Tuning a minibinder against a P-II nitrogen regulator

The target is a P-II family nitrogen regulator from a Lentisphaerota bacterium. Its binding site spans a largely hydrophobic sheet and the helices and loops beside it.

Target sequence: MSAEAVFCVVERGKADRIVKKAVKAGARGATIFYGRGAGADTFSFFHNLNVESSKEIIVIIVTEKTREPILSALLAESHVDEEGRGILFTIPITEVHGINNL

Starting binder, 72 residues: DELFIEQLKFVIDMFEDELAETDDPRRRRMARFFIRELEKAVEKLENGEPLGPNSRLMVSIGGVFHEYRSVN

In silico complex, binder last:
């Protein structure tokens, strides 16, 4: 059984509201991490972002059935389609043991 | 693939910030796990390999919304 992790990077203070929408869309839960991503090597990725702004990372483990509803909810609530507001992506997860409690 | 790699590396840097700032063993273990998984994804894309049939990236840069999908 394979799974995917969804990563949604948003402005500080936005994650709790977005997670509530993801849970309504089928997420069993989410973990929120913090970071700035303001290092010299990463600055070029966010040409329109303030370099001093803090970001939150929402991580949600999804399955084949929940992927699309959760992605739709995150896209609608995160404003990643707006300039400089965030990132939304998925990757496959090769080891899911120990993280199913997210 | 370069845009996707750049976003993955950006998120790796964010998790490394988390490792530098937190003493919580559970959060540190999760951050290290996600760094490892993100690094695997970077390696695949750098080698020209697809991540998987369902892998996606959505980001807005310079007022342009980008959507990447893995292709074989």
């Amino acid at each position: 059984m394979s799974a995917e992790a969804v990563f949604c990077v948003v402005e500080r203070g936005k994650a709790d509201r977005i997670v509530k929408k993801a849970v309504k869309a089928g997420a069993r839960g989410a973990t929120i991490f913090y970071g700035r991503g303001a290092g010299a090597d990463t600055f070029s990725f966010f040409h329109n972002l303030n370099v001093e702004s803090s970001k939150e990372i929402i991580v949600i483990i999804v399955t084949e059935k929940t992927r699309e509803p959760i992605l739709s909810a995150l896209l609608a609530e995160s404003h990643v389609d707006e300039e400089g507001r965030g990132i939304l992506f998925t990757i496959p997860i090769t080891e899911v043991h120990g993280i199913n409690n997210l | 693939d370069e845009l996707f790699i750049e976003q993955l590396k950006f998120v790796i840097d964010m998790f490394e910030d988390e490792l530098a700032e937190t003493d919580d063993p559970r959060r540190r273990r999760m951050a290290r796990f996600f760094i490892r998984e993100l690094e695997k994804a970077v390696e695949k894309l750098e080698n020209g390999e697809p991540l998987g049939p369902n892998s996606r990236l959505m980001v807005s840069i310079g007022g342009v919304f980008h959507e990447y999908r893995s292709v074989n």

The binder lays two helices across the site and pairs its first strand with the target's L88 and T90. Every structure here, and every gain, loss or tie, is a computed estimate rather than a measurement. Each variant carries substitutions made in the best binder so far, the incumbent, and is compared with it.

1. Can you work out how F33I + L38I affects recognition of the target? Predicted recognition is essentially the same, so the incumbent stays. In the binder's second helix, I33 keeps target I99 and trades I93 and E95 for G98, while I38 keeps target F7 and F89 but loses I91. Both side chains remain hydrophobic, which may be why this nonpolar surface tolerates them.

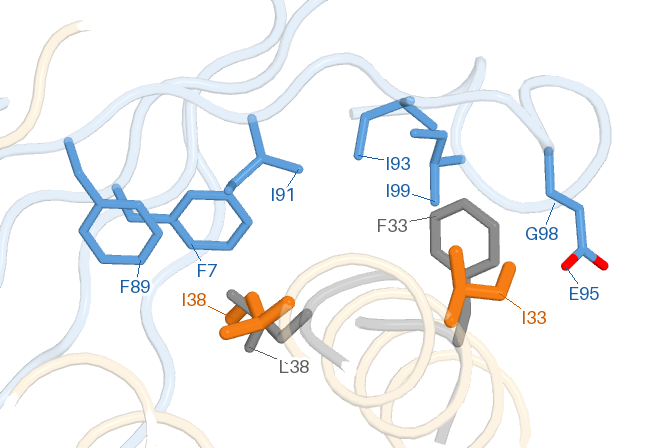
F33I + L38I near target F7, F89, I91 and I99, with old side chains gray, new ones orange and target residues blue. Each close-up shows one of several predicted models, with close polar atoms joined by dashes; the text counts only contacts that most of the models share.

2. Would you classify F10M + N54Y + S60N as affinity-enhancing, affinity-reducing or neutral? Affinity-enhancing, by prediction, and it becomes the incumbent. On the binder's first strand, N60 keeps the backbone pairing with target V80, adds a hydrogen bond to the D81 backbone and reaches E83. Loop residue Y54 adds target E4 and a backbone hydrogen bond to T90. In the first helix, M10 gives up target G37, F45 and F46 but finds F43. The added hydrogen bonds may help, though no substitution can be credited alone.

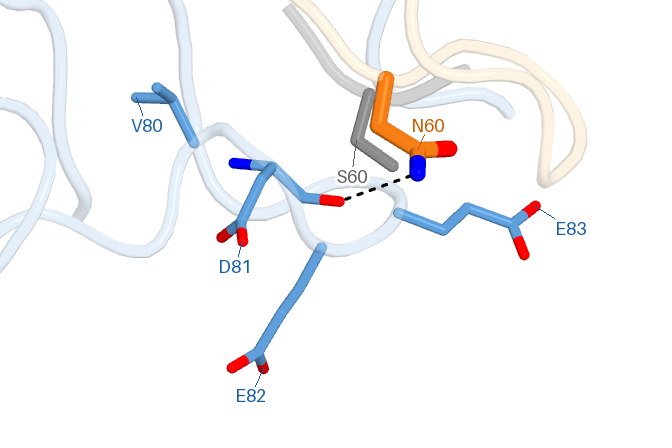
S60N beside target V80, D81, E82 and E83.

3. In terms of binding, is L8T + M58F an improvement or a regression? A predicted improvement, and both substitutions are carried forward. On the binder's strand, F58 retains methionine's contacts with target L75 and L88 and also reaches L71; a broad ring plausibly fills this leucine patch better. That may offset the first helix's T8 only grazing target F89, where leucine packed, and binder R56 losing its salt bridge to target E68.

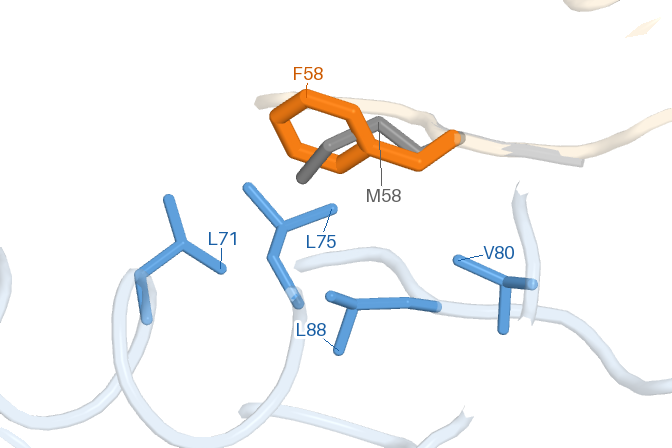
M58F among target L71, L75, V80 and L88.

4. Could you tell me whether F58I + N60S binds more tightly or more loosely than the incumbent? Far more loosely, in the prediction. The variant has no reliable docked arrangement, so its contacts cannot be read. It removes the ring against the target's leucines and the amide beside target D81. Since the starting binder docks with serine at 60, isoleucine is the likelier culprit.

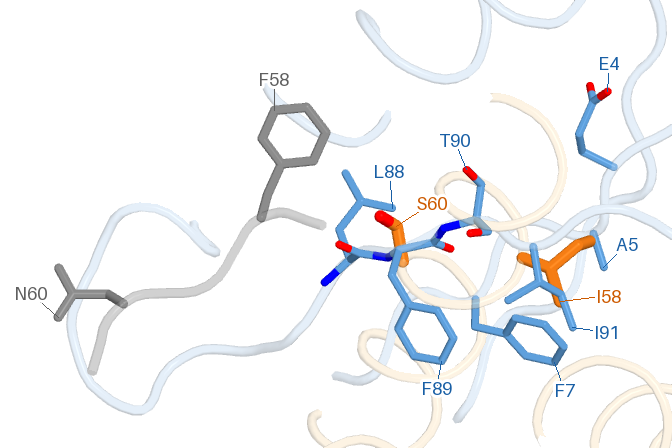
F58I + N60S laid onto the earlier design's pose, near target L88, F89, T90 and I91.

5. What does F4L + E37D do to recognition? Predicted recognition suffers badly, again without a trustworthy pose. In the incumbent, binder F4 rests on target F89, and E37, in the second helix, hydrogen-bonds to target T94 and the backbone of T94 and E95. Aspartate keeps the charge but may be too short to reach, although the lost ring could also matter.

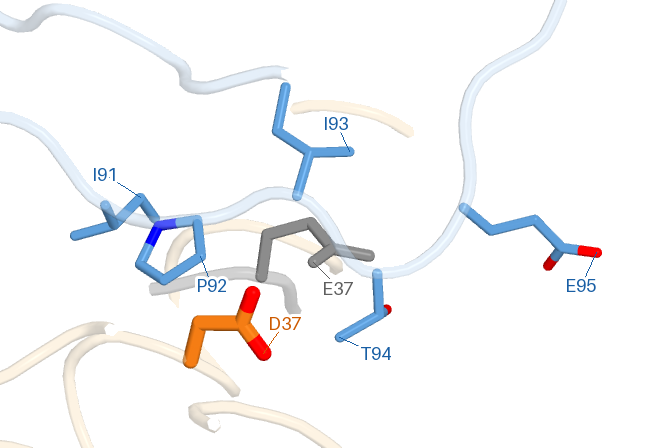
E37D beside target I93, T94 and E95.

6. Is F15M + F65Y affinity-enhancing, affinity-reducing or neutral? It is computed to enhance affinity and becomes the incumbent. In the binder's first helix, M15 keeps target F7 and F33 but loses I57 and V59. On the second strand, Y65 keeps target D81 and loses V80. Binder A31 newly meets target F33. Flexible methionine may let the helices settle differently, but the contacts do not really explain the gain.

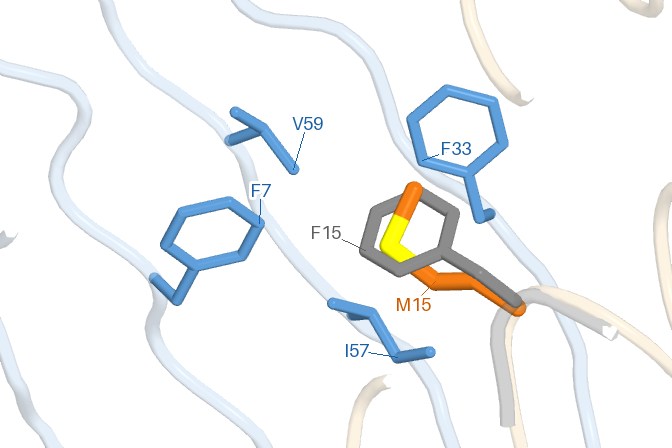
F15M near target F7, F33, I57 and V59.

7. Does D17E + F33Y + E37L improve on the incumbent or regress? It is a large predicted regression. Binder L37 lies against target I91 and I93, but its side chain cannot make glutamate's hydrogen bonds with the T94–E95 loop, a plausible cost. Binder Y33 only brushes the target where phenylalanine packed on I93, G98 and L102, and E17 moves its hydrogen bond from the backbone of target G37 to that of R36.

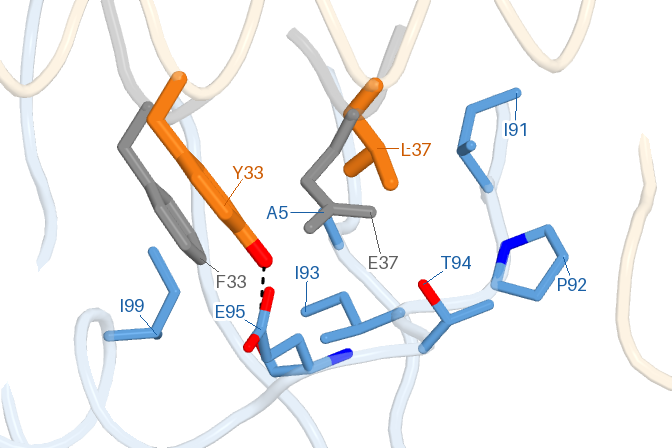
E37L + F33Y near target I91, I93, T94, E95 and I99.

8. Would you expect F34K + F58L to bind more tightly or more loosely? Much more loosely, by computation, and no convincing pose emerges. Binder F34, in the second helix, normally nests among target A5, F7, F33, V59, I61 and L102, where burying a lysine's charge should be costly. The variant also removes the ring at binder position 58, so the blame cannot be divided.

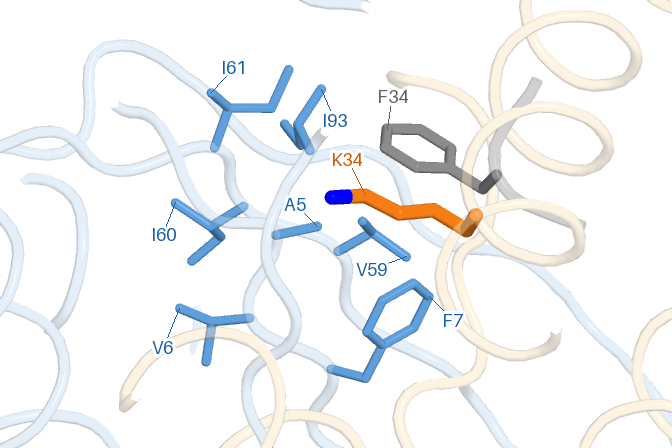
F34K laid onto the earlier design's pose, near target A5, F7, V59 and I61.

9. How does recognition fare with R29P + A31I + N60F? It falls sharply in the prediction. Binder F60 touches target S78 and G86 but abandons the hydrogen bonds to V80 and D81. P29 loses arginine's hydrogen bond to the target N101 backbone, and proline may distort the binder's second helix. I31 still contacts target F33, but binder M30 slips off T31 and F33.

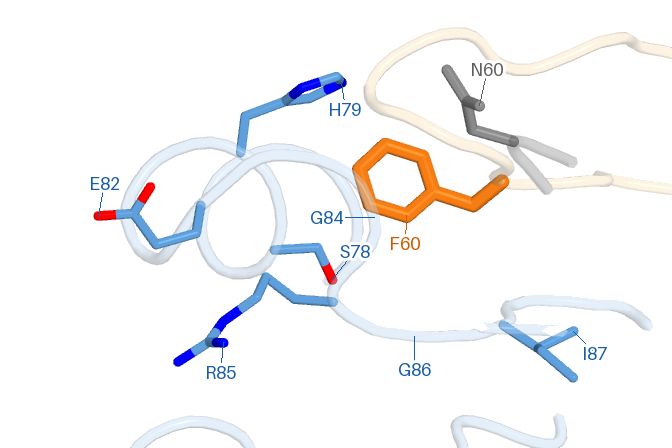
N60F near target S78, E82 and G86.

10. How would you classify the effect of M10E + R36M + A41G on affinity? Strongly affinity-reducing, as modelled. Binder E10 leaves target D41, keeps T42 and hydrogen-bonds to the F43 backbone. M36 touches target E95, where arginine had no stable contact. G41 loses alanine's contact with target I91. An acid near target D41 and a helix-loosening glycine could each outweigh the new contacts.

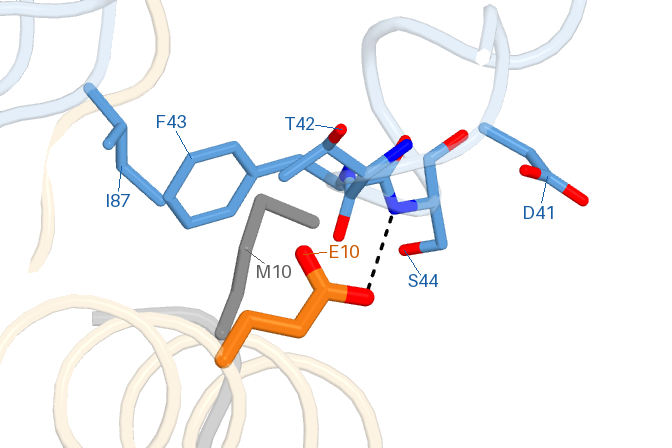
M10E beside target D41, T42 and F43.

11. For binding, is E37K + F58I a step forward or back? A long step back, by prediction. Binder K37 reverses the charge, loses the hydrogen bonds to target T94 and E95, and scarcely touches that loop. I58 preserves backbone pairing with target L88 but packs only against L75. Aspartate, leucine and lysine at 37 all accompany large losses, suggesting that both glutamate's reach and its acceptor oxygens matter.

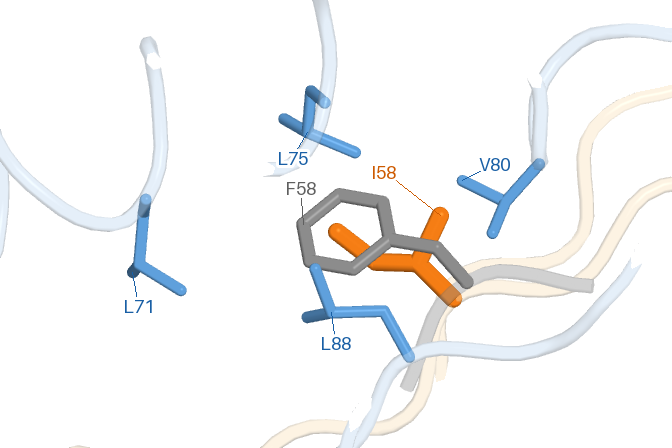
F58I among target L71, L75, V80 and L88.

12. Is the target held more tightly or more loosely with V11L + R29Q? The predicted hold is far looser. Binder L11, in the first helix, keeps target F7 and F89 and adds I57, yet binder M14 loses target V9 and M15 loses F7. The longer side chain may crowd its neighbours off the sheet. Q29 also drops the hydrogen bond to target N101.

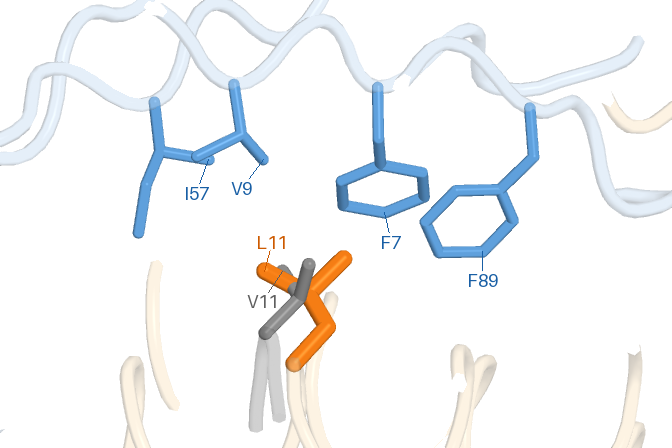
V11L near target F7, V9, I57 and F89.

13. What effect does T8V + R29Q + Y54L have on recognition? Predicted recognition suffers. Binder V8 restores packing on target F89, but L54 touches only R67, without tyrosine's reach to E4, and Q29 again misses N101. Binder F58 also loses target L71. The local gain apparently cannot repay these scattered losses.

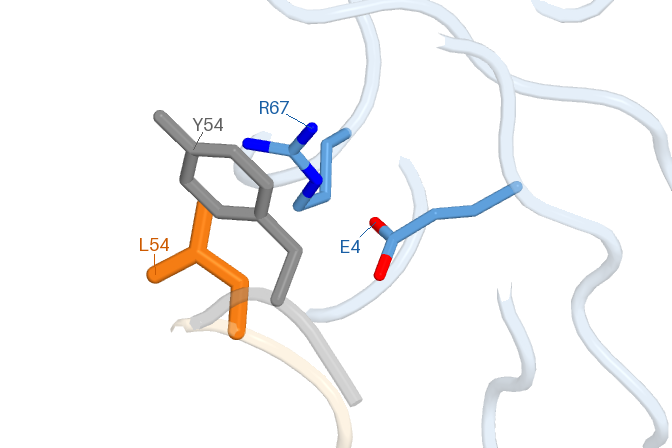
Y54L beside target E4 and R67.

14. Does R26E + Y54D enhance affinity, reduce it or leave it alone? It greatly reduces computed affinity. Binder D54 forms a salt bridge with target R67, but loses E4 and sits close to the like-charged E68, which may cancel the benefit. In the second helix, E26 loses arginine's faint contact with target L102. Judge a new charge by all its neighbours.

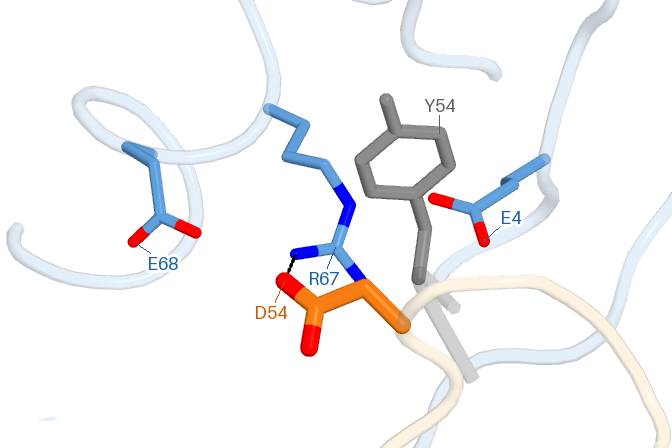
Y54D near target E4, R67 and E68.

15. Is M30L + F33I an improvement or a regression in binding? A predicted regression. In the second helix, L30 keeps target L102 but loses methionine's contacts with T31 and F33, while binder I33 keeps target G98 and trades I93 and L102 for I99. F33I was part of a neutral variant earlier, so suspicion falls on M30L, though the background differs.

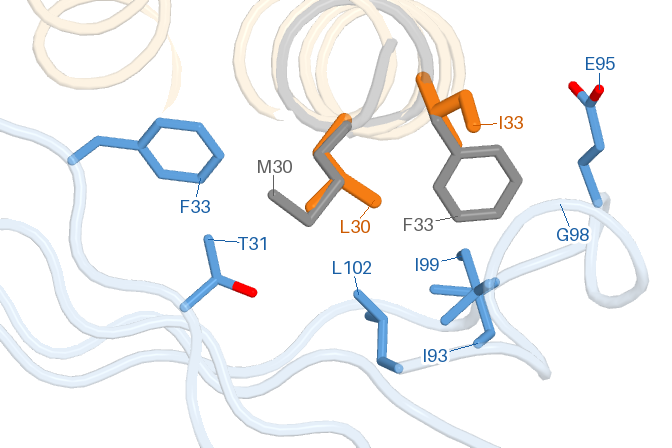
M30L + F33I near target T31, F33, G98, I99 and L102.

16. Does M30Y + A41V bind more tightly or more loosely than the incumbent? Far more loosely, the model predicts. Binder Y30, like leucine before it, touches only target L102, suggesting that methionine's slender, flexible chain fits better against T31 and F33. V41 still meets target I91, but its branched side chain is less suited to a helix than alanine.

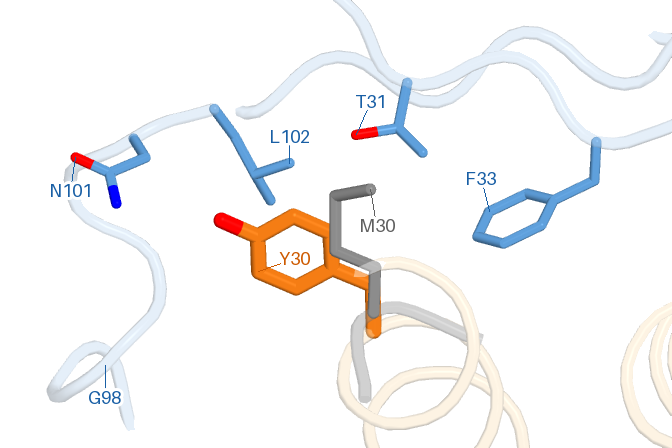
M30Y near target T31, F33 and L102.

The best design overall is variant 6, which carries L8T + F10M + F15M + N54Y + M58F + S60N + F65Y. It has a confidently modelled interface and is predicted to bind far better than the starting binder.

Final sequence: DELFIEQTKMVIDMMEDELAETDDPRRRRMARFFIRELEKAVEKLENGEPLGPYSRLFVNIGGVYHEYRSVN

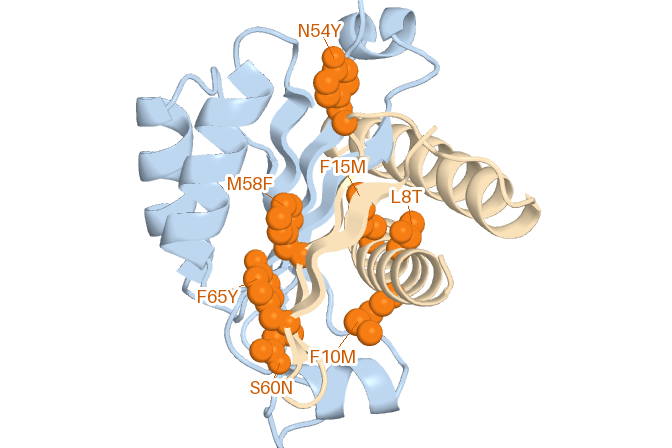
The final complex, with the target pale blue, the binder pale orange and side chains that differ from the start as orange spheres.

What does this target want? Since substitutions always come in groups, each preference is an inference. The predictions favor a hydrophobic face on the target's sheet, with binder V11, M14, M15, F34 and L38 covering the region around F7 and F89, and a flexible M30 against target T31 and F33. They favor a paired strand with an aromatic ring at binder 58 for target L71, L75 and L88, and asparagine at 60 for the D81 backbone. At the rim, they favor binder E37 for the target's T94–E95 loop, R29 for N101 and Y54 for E4 and R67.

They disfavor charge at binder 34, leucine or isoleucine at 58, replacing E37 or M30, extra bulk at 11 or 60, acids beside the target's acids, and proline or glycine within the second helix.